# Minibinder variants against an Armatimonadota cysteine methyltransferase

The target, a cysteine methyltransferase from Armatimonadota (possibly a single domain of it): MGVKEDIFAVVRTIPRGMVLSYGQVAEMLPTGPMPARIVGQIMAQSPPDVPWQRVVARDGTLAIAKRSPAMAAQQRQLLESEGVTFDPAGRVNMDRHCWQTGGFVGGLFDDE

The starting minibinder: SEEEAAELMSPAERKAALKKTKAFAKALRKDIRKIKKEGGENEDPNSEDAQFFKDMSKMMMRMLKALIKKLKALQ

Structure prediction before any mutation:
Amino acid sequence: MGVKEDIFAVVRTIPRGMVLSYGQVAEMLPTGPMPARIVGQIMAQSPPDVPWQRVVARDGTLAIAKRSPAMAAQQRQLLESEGVTFDPAGRVNMDRHCWQTGGFVGGLFDDE
Amino acid sequence: SEEEAAELMSPAERKAALKKTKAFAKALRKDIRKIKKEGGENEDPNSEDAQFFKDMSKMMMRMLKALIKKLKALQ
Repeated sequence: MGVKEDIFAVVRTIPRGMVLSYGQVAEMLPTGPMPARIVGQIMAQSPPDVPWQRVVARDGTLAIAKRSPAMAAQQRQLLESEGVTFDPAGRVNMDRHCWQTGGFVGGLFDDE
Repeated sequence: SEEEAAELMSPAERKAALKKTKAFAKALRKDIRKIKKEGGENEDPNSEDAQFFKDMSKMMMRMLKALIKKLKALQ
């Protein structure tokens, strides 16, 4: 019933072929939002059944790439096997693959 | 299991999987080593970046252990 289990539950709901940002995961928590970096720290403890590959930086960057090209390549390969596409800079095409992108959908309405 | 998955593979599939798994394990081990050295040299161990990568290295270690199991099943 803790925050860690809540984060894993949210991540498990991300459909195959879609992603969320660390900040979006944080906003979906039942206890209210928390800093996106705390989500990242807890994701490091994810069990094998949690689709950790589906959580990326807000701009679609694979955050692990900063220190681990091997993990970034693995994350990309997993995402590509799910149908996720990447731009030439190596970022996930968030327009297409960001799940529950209220901000983008909100852009269809003048006031959002 | 890794052993059950390996038993379903053709010889060509096993050879390709073995090569790919070895390459990933080698690269992952190198990255883990680098993160641990750089984390020890970090001036502020409480910085957001230092904490993030320290935690991710733990996940990477678990993944490396899983890769080693997979290698044993593939030979």

Binder helices 2 and 3 lay across the site. Helix 2 met target Arg67, Ser68, Ala70, Met71 and Gln74. Helix 3 shared Arg67 and Met71 and also reached target Arg37, Gly40, Ala44, Ser46 and Ile64.

Every structure and effect on binding described here was computed, and none was measured. Each variant was built on and compared with the template, the best design up to that point.

## 1. M59K

Under M59K, predicted binding was about unchanged, and the starting design remained the template. Binder Met59 had packed on target Ala44, whereas lysine hydrogen-bonded to Ser46 and lay against Trp52. Its long chain and polar tip apparently made a fair exchange for methionine.

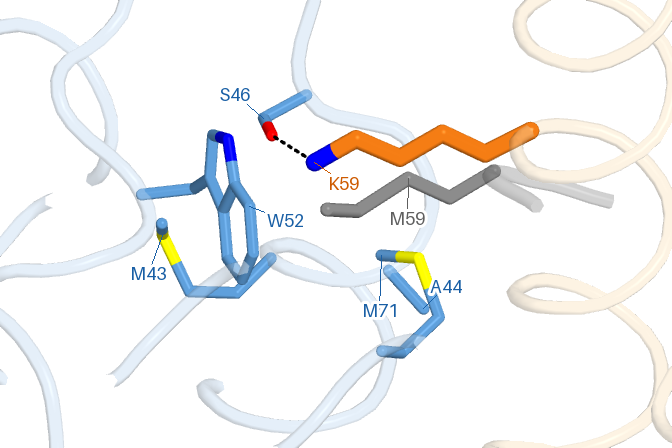
M59K near target Ala44, Ser46 and Trp52, with the old side chain gray, the new one orange and target residues blue. These views use one predicted model apiece and draw its polar contacts as dashes; the text follows the consensus of the predictions, so the two can differ.

## 2. E48G

After E48G, the modelled binder held on about as tightly as the template, which stayed. Binder Glu48 had packed against target Arg37 and formed a salt bridge with it. Glycine instead made a backbone hydrogen bond to target Gln41, on which binder Gln51 now packed. The salt bridge therefore seemed replaceable.

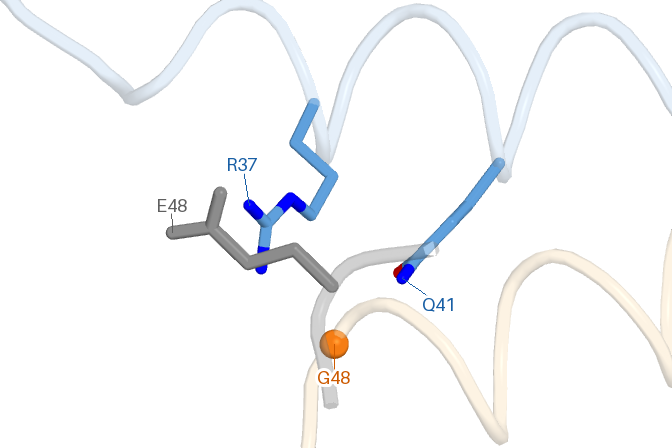
E48G with target Arg37 and Gln41.

## 3. M59K, M60K

With M59K and M60K, the complex was predicted to form far less readily, and no reliable binding pose emerged. M59K alone had been tolerated, which pointed to M60K or the pairing. Binder Met60 had packed on target Met71, a nonpolar contact where burying a charge would probably be costly.

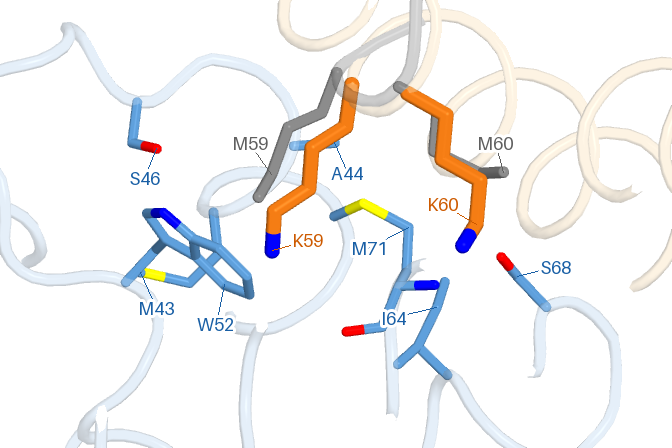
M59K and M60K laid onto the template's pose, near target Ala44, Trp52 and Met71.

## 4. L28K, R62Y

The L28K, R62Y variant looked like a large step backward in the prediction, which could not place it confidently. Binder Leu28 had rested on target Met71, and Arg62 had hydrogen-bonded to the backbone of target Ser46. Either a charge against methionine or the loss of arginine's flexible reach could have been responsible.

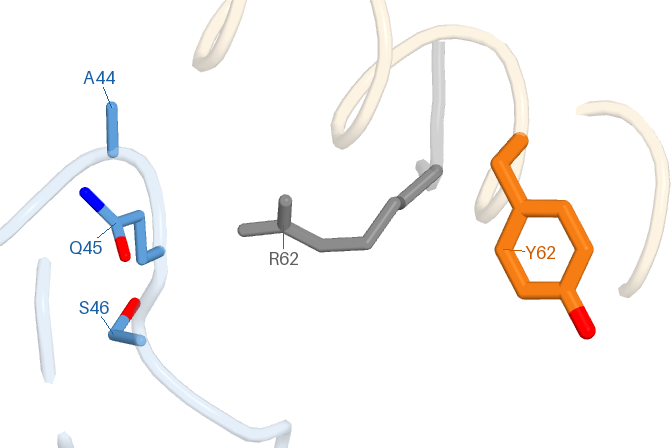
R62Y laid onto the template's pose, beside target Ala44, Gln45 and Ser46.

## 5. Q51M

Q51M was predicted to outperform the template and replaced it. Binder Gln51, on helix 3, had made no lasting contact, but methionine packed on target Gln41, plausibly by covering the nonpolar part of that side chain. Binder Glu43 also formed a salt bridge with target Arg67, and binder Asp49 met target Lys66.

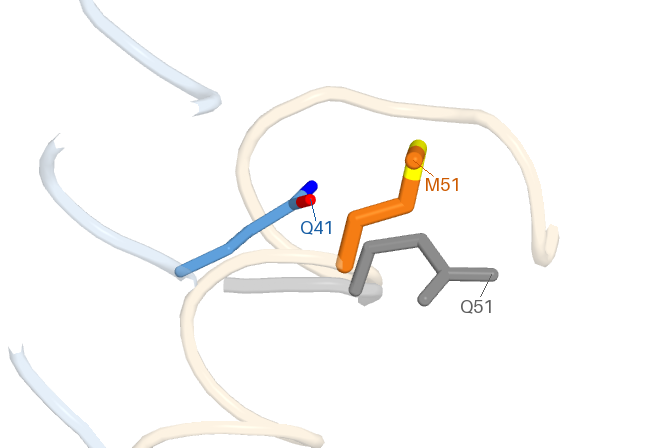
Q51M beside target Gln41.

## 6. A50W, M59D, R62V

Under A50W, M59D and R62V, predicted binding was far worse, with no dependable pose. Binder Ala50 had only grazed target Arg67, and Arg62 the stretch from Ala44 to Ser46, while Met59 had packed on target Ala44 and Trp52. Aspartate lacks the long aliphatic chain shared by methionine and lysine, so it was a reasonable suspect, though not isolated.

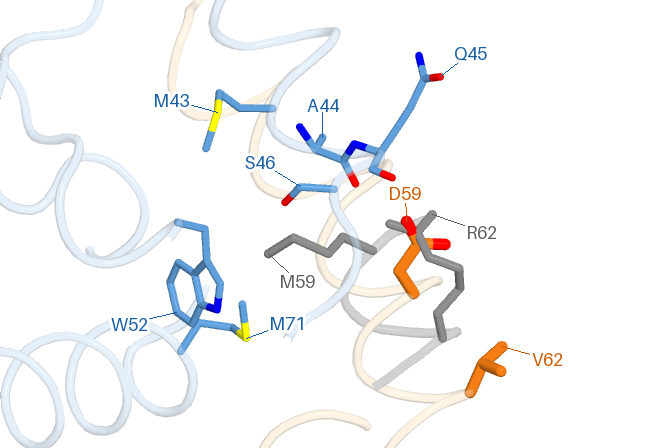
M59D and R62V near target Ala44, Gln45, Ser46 and Trp52.

## 7. M51Q, M63N

After M51Q and M63N, the binder was expected to hold on more tightly, and this variant became the template. Restoring binder Gln51 gave up the contact with target Gln41 and left M63N as the only difference from the start, so the gain could be assigned to it.

Binder Met63 had packed on target Met71, whereas asparagine lay against Pro48. Binder Phe24 now reached target Met71, and Phe52 reached Ile64, although Met59 left Trp52. The shorter side chain may have let the helices settle differently.

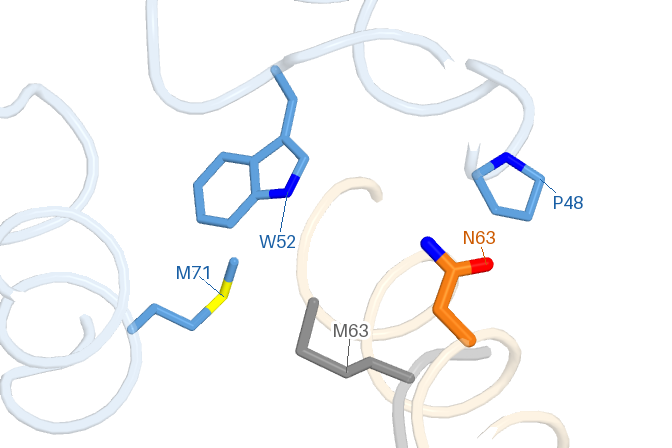
M63N with target Pro48, Trp52 and Met71.

## 8. F24L, M59L

With F24L and M59L, the complex was predicted to form less readily, so neither was kept. At binder position 24, leucine retained target Ala70 and Gln74 but lost Met71. Leu59 kept target Ala44 and added Met71, while binder Phe53 came away from target Ile64 and Ser68. These mixed changes did not clearly explain the decline.

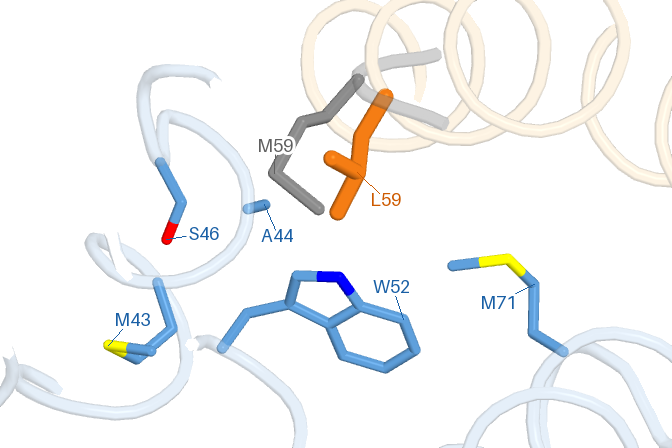
M59L near target Ala44, Trp52 and Met71.

## 9. E38N, E48P, N63Q

In the model, E38N, E48P and N63Q amounted to a major setback and left the pose uncertain. Binder Glu38 had no stable contact to lose, and Glu48's salt bridge to target Arg37 had seemed replaceable. Proline may have constrained the backbone of helix 3, or glutamine may have been too long where binder Asn63 had met target Pro48.

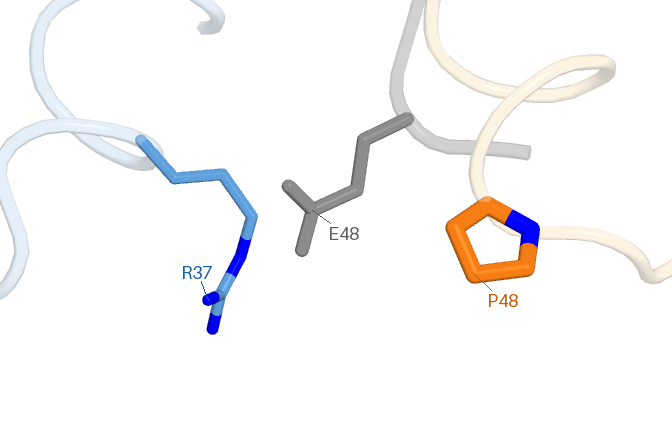
E48P laid onto the template's pose, beside target Arg37.

## 10. D31Y, I35Y

The D31Y, I35Y variant was predicted to underperform the template. Binder Asp31 had hydrogen-bonded to target Ser68 and the backbone of Ala70. Tyr31 packed on target Arg67, Ser68 and Met71 but made neither bond. Tyr35 only brushed Arg67, where isoleucine had packed, and binder Phe24 left target Ala70 and Met71. Aromatic bulk apparently did not compensate for these losses.

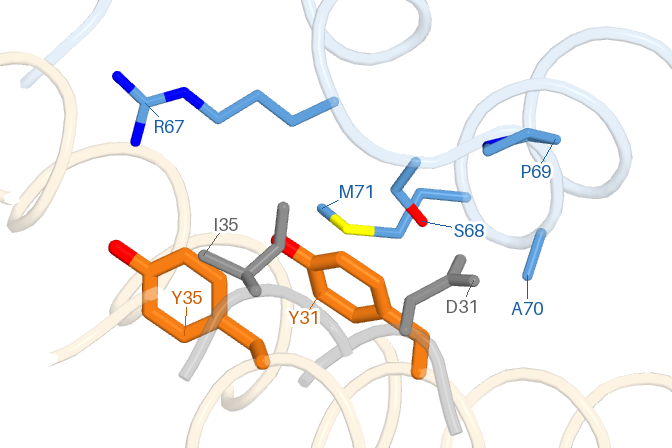
D31Y and I35Y with target Arg67, Ser68, Ala70 and Met71.

## 11. F24I, N42Q, F53K

Under F24I, N42Q and F53K, predicted binding improved, and all three entered the template. The pose shifted. Binder Ile24 packed on target Ala73, Gln74 and Gln77, where phenylalanine had covered Ala70, Met71 and Gln74. Binder Lys53 merely skimmed target Arg67, giving up phenylalanine's packing on Ile64, Arg67 and Ser68. Binder loop residue 42 had no consistent contact before or after.

Along helix 2, Lys20 gained a salt bridge to target Glu80, Thr21 a hydrogen bond to Gln77, and Leu28 a contact with Ala70. The salt bridges from binder Glu43 and Glu48 to target Arg67 and Arg37 disappeared. Replacing the rings may have allowed a better seating along the target helix, but no single mutation could be credited.

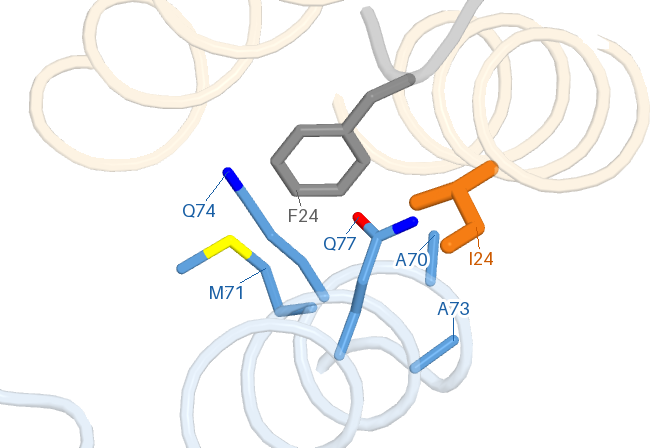
F24I with target Ala70, Met71, Ala73, Gln74 and Gln77.

## 12. L28F, D31Y, L67S

After L28F, D31Y and L67S, the predicted hold was far looser, and the binder had no convincing placement. Binder Leu28 had fitted against target Ala70 and Met71, next to Asp31's hydrogen bonds, and Leu67 had packed on target Gln74. The rings could have crowded that patch, while serine offered little to pack with.

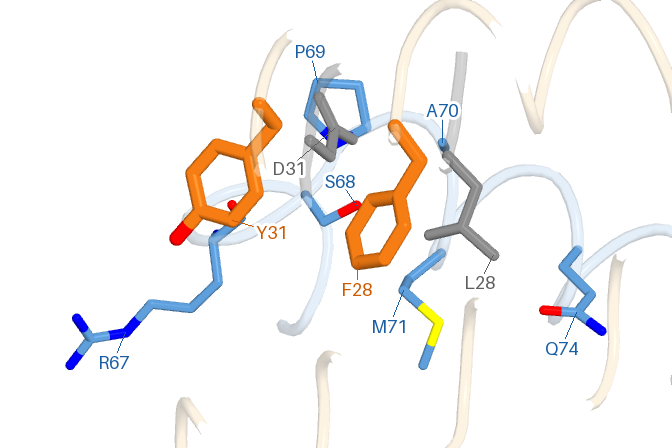
D31Y and L28F laid onto the template's pose, near target Ser68, Ala70 and Met71.

## 13. M59L, L67Y, K70Y

With M59L, L67Y and K70Y, the complex was expected to form much less readily. Binder Leu59 kept target Ala44 and Met71 but lacked methionine's contact with Trp52. Tyr67 still packed on target Gln74 and added a hydrogen bond to Gln77, while Tyr70 lost lysine's marginal contact with Gln77. Binder Lys20's salt bridge to target Glu80 and Asn63's packing on Met71 also vanished. The losses apparently outweighed the new bond.

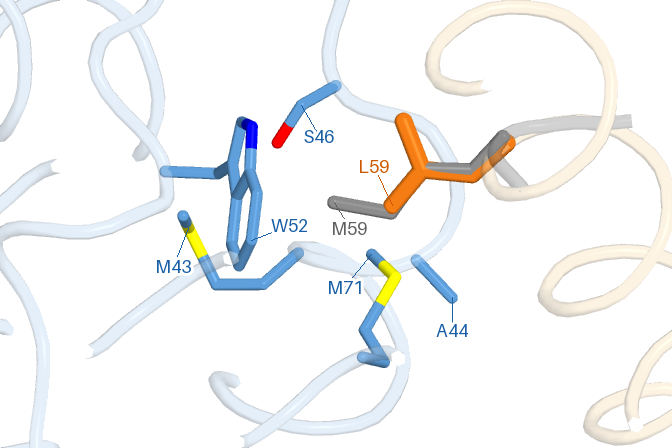
M59L with target Ala44, Trp52 and Met71.

## 14. I24L, D31M

I24L with D31M looked far poorer in the prediction and yielded no trustworthy pose. Methionine could not reproduce binder Asp31's hydrogen bonds to target Ser68 and Ala70, which seemed the likelier problem. Leucine's different branching may also have disturbed binder Ile24's fit against target Ala73, Gln74 and Gln77.

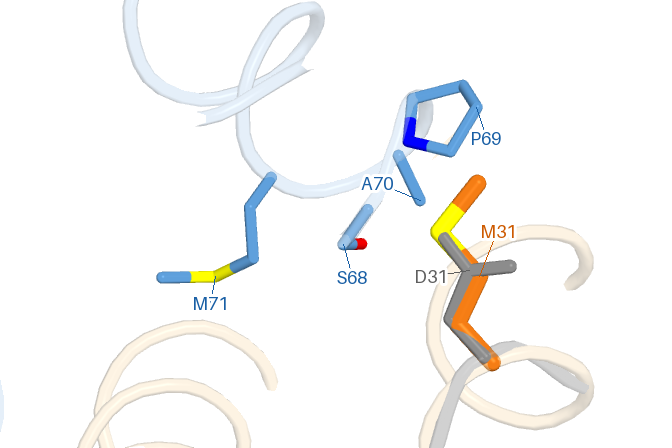
D31M laid onto the template's pose, near target Ser68, Pro69 and Ala70.

## 15. L28Y, R62E

The L28Y, R62E variant was predicted to fall far short of the template, with its pose unresolved. Tyrosine added bulk where binder Leu28 had met target Ala70 and Met71. Binder Arg62 had packed on target Pro47 and Pro48 and hydrogen-bonded to the Ser46 backbone, and glutamate cannot donate such a bond. Either change could have accounted for the loss.

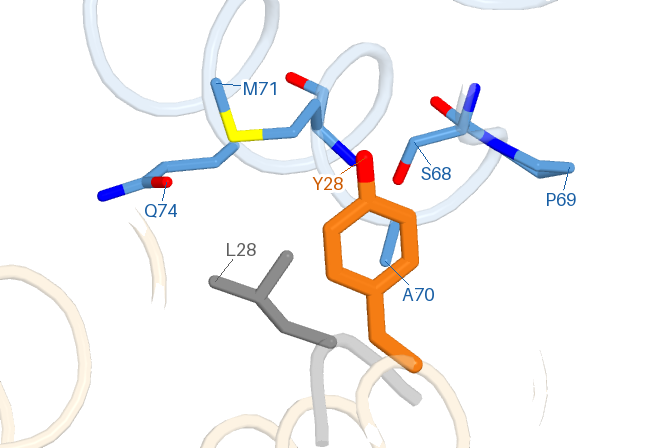
L28Y laid onto the template's pose, near target Ala70, Met71 and Gln74.

## 16. D31P, K70E

Under D31P and K70E, computed binding was far worse, and no pose could be relied on. Proline removed the binder carboxylate that had bonded to target Ser68 and Ala70, and probably strained helix 2. Binder Lys70 had scarcely reached target Gln77, though an effect of reversing its charge could not be excluded.

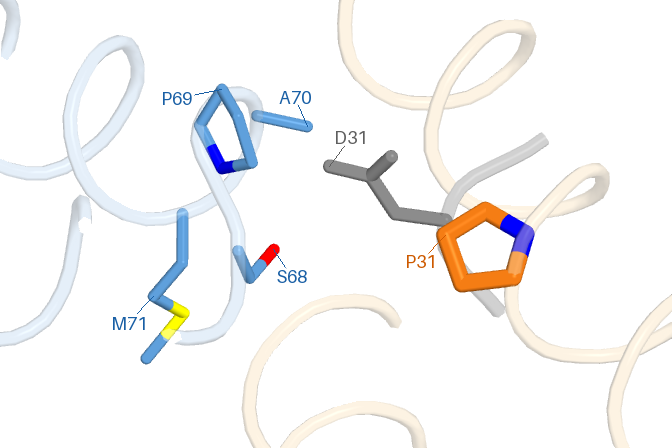
D31P near target Ser68, Pro69, Ala70 and Met71.

## 17. M60L, R62W

After M60L and R62W, the modelled binder held on more loosely than the template. Binder Leu60 still packed on target Met71. Trp62 kept target Pro48 but lost Pro47 and the hydrogen bond to Ser46. Binder Thr21's bond to target Gln77 and Asn63's backbone-mediated bond to Gln74 also went. Weaker polar anchoring was a plausible cause, although leucine was not cleared.

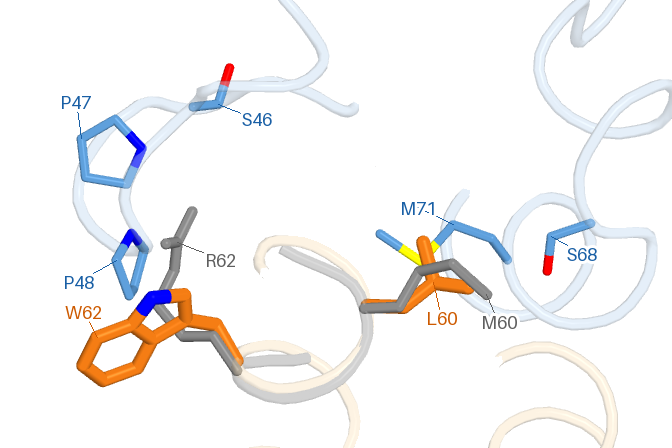
R62W and M60L with target Ser46, Pro47, Pro48 and Met71.

## 18. F52W, N63W

With F52W and N63W, the complex was predicted to form far less readily. Binder Trp52 kept target Ala44 and Arg67 and traded Gln41 for Ile64. In the template, binder Asn63 packed on target Trp52, Met71 and Gln74 and hydrogen-bonded to Gln74. Tryptophan there reached target Leu78 but lost Met71 and the hydrogen bonds. Added packing and a new salt bridge from binder Asp49 to target Arg67 apparently could not make up the difference.

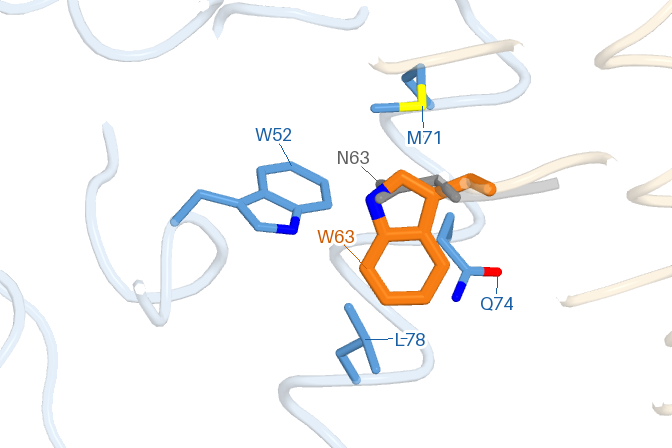
N63W with target Trp52, Met71, Gln74 and Leu78.

## What this target wants from a binder

The best design was variant 11, carrying F24I, N42Q, F53K and M63N. Its predicted binding was far better than the start's, and its interface was modelled with confidence.

Its sequence: SEEEAAELMSPAERKAALKKTKAIAKALRKDIRKIKKEGGEQEDPNSEDAQFKKDMSKMMMRNLKALIKKLKALQ

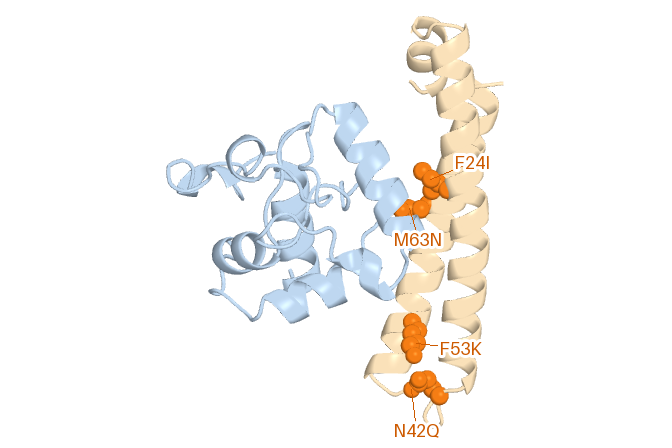
The final complex, with the target pale blue, the binder pale orange and side chains that differ from the start as orange spheres.

The predictions favored medium-sized nonpolar side chains around target Ala70 and Met71, supplied by binder Leu28, Met59 and Met60. Binder Ile24 and Leu67 extended the packing to target Gln74, while Phe52 covered Ala44 and Met56 met Ile64. Position 59 also accepted lysine in the starting design.

Around that patch, the predictions favored well-placed polar groups: binder Asp31 at target Ser68 and the Ala70 backbone, Arg62 at the Ser46 backbone, and a compact Asn63 at Gln74. Binder Lys20 and Thr21 added links to target Glu80 and Gln77, whereas the salt bridge to target Arg37 was dispensable.

The predictions disfavored lysine at binder positions 28 and 60, aromatic rings at 28, 31, 62 and 63, leucine at 24 and 59, and proline in the contact helices. Every variant replacing Leu28, Asp31 or Arg62 fared worse. These changes all came in combination, so their individual costs remain inferences.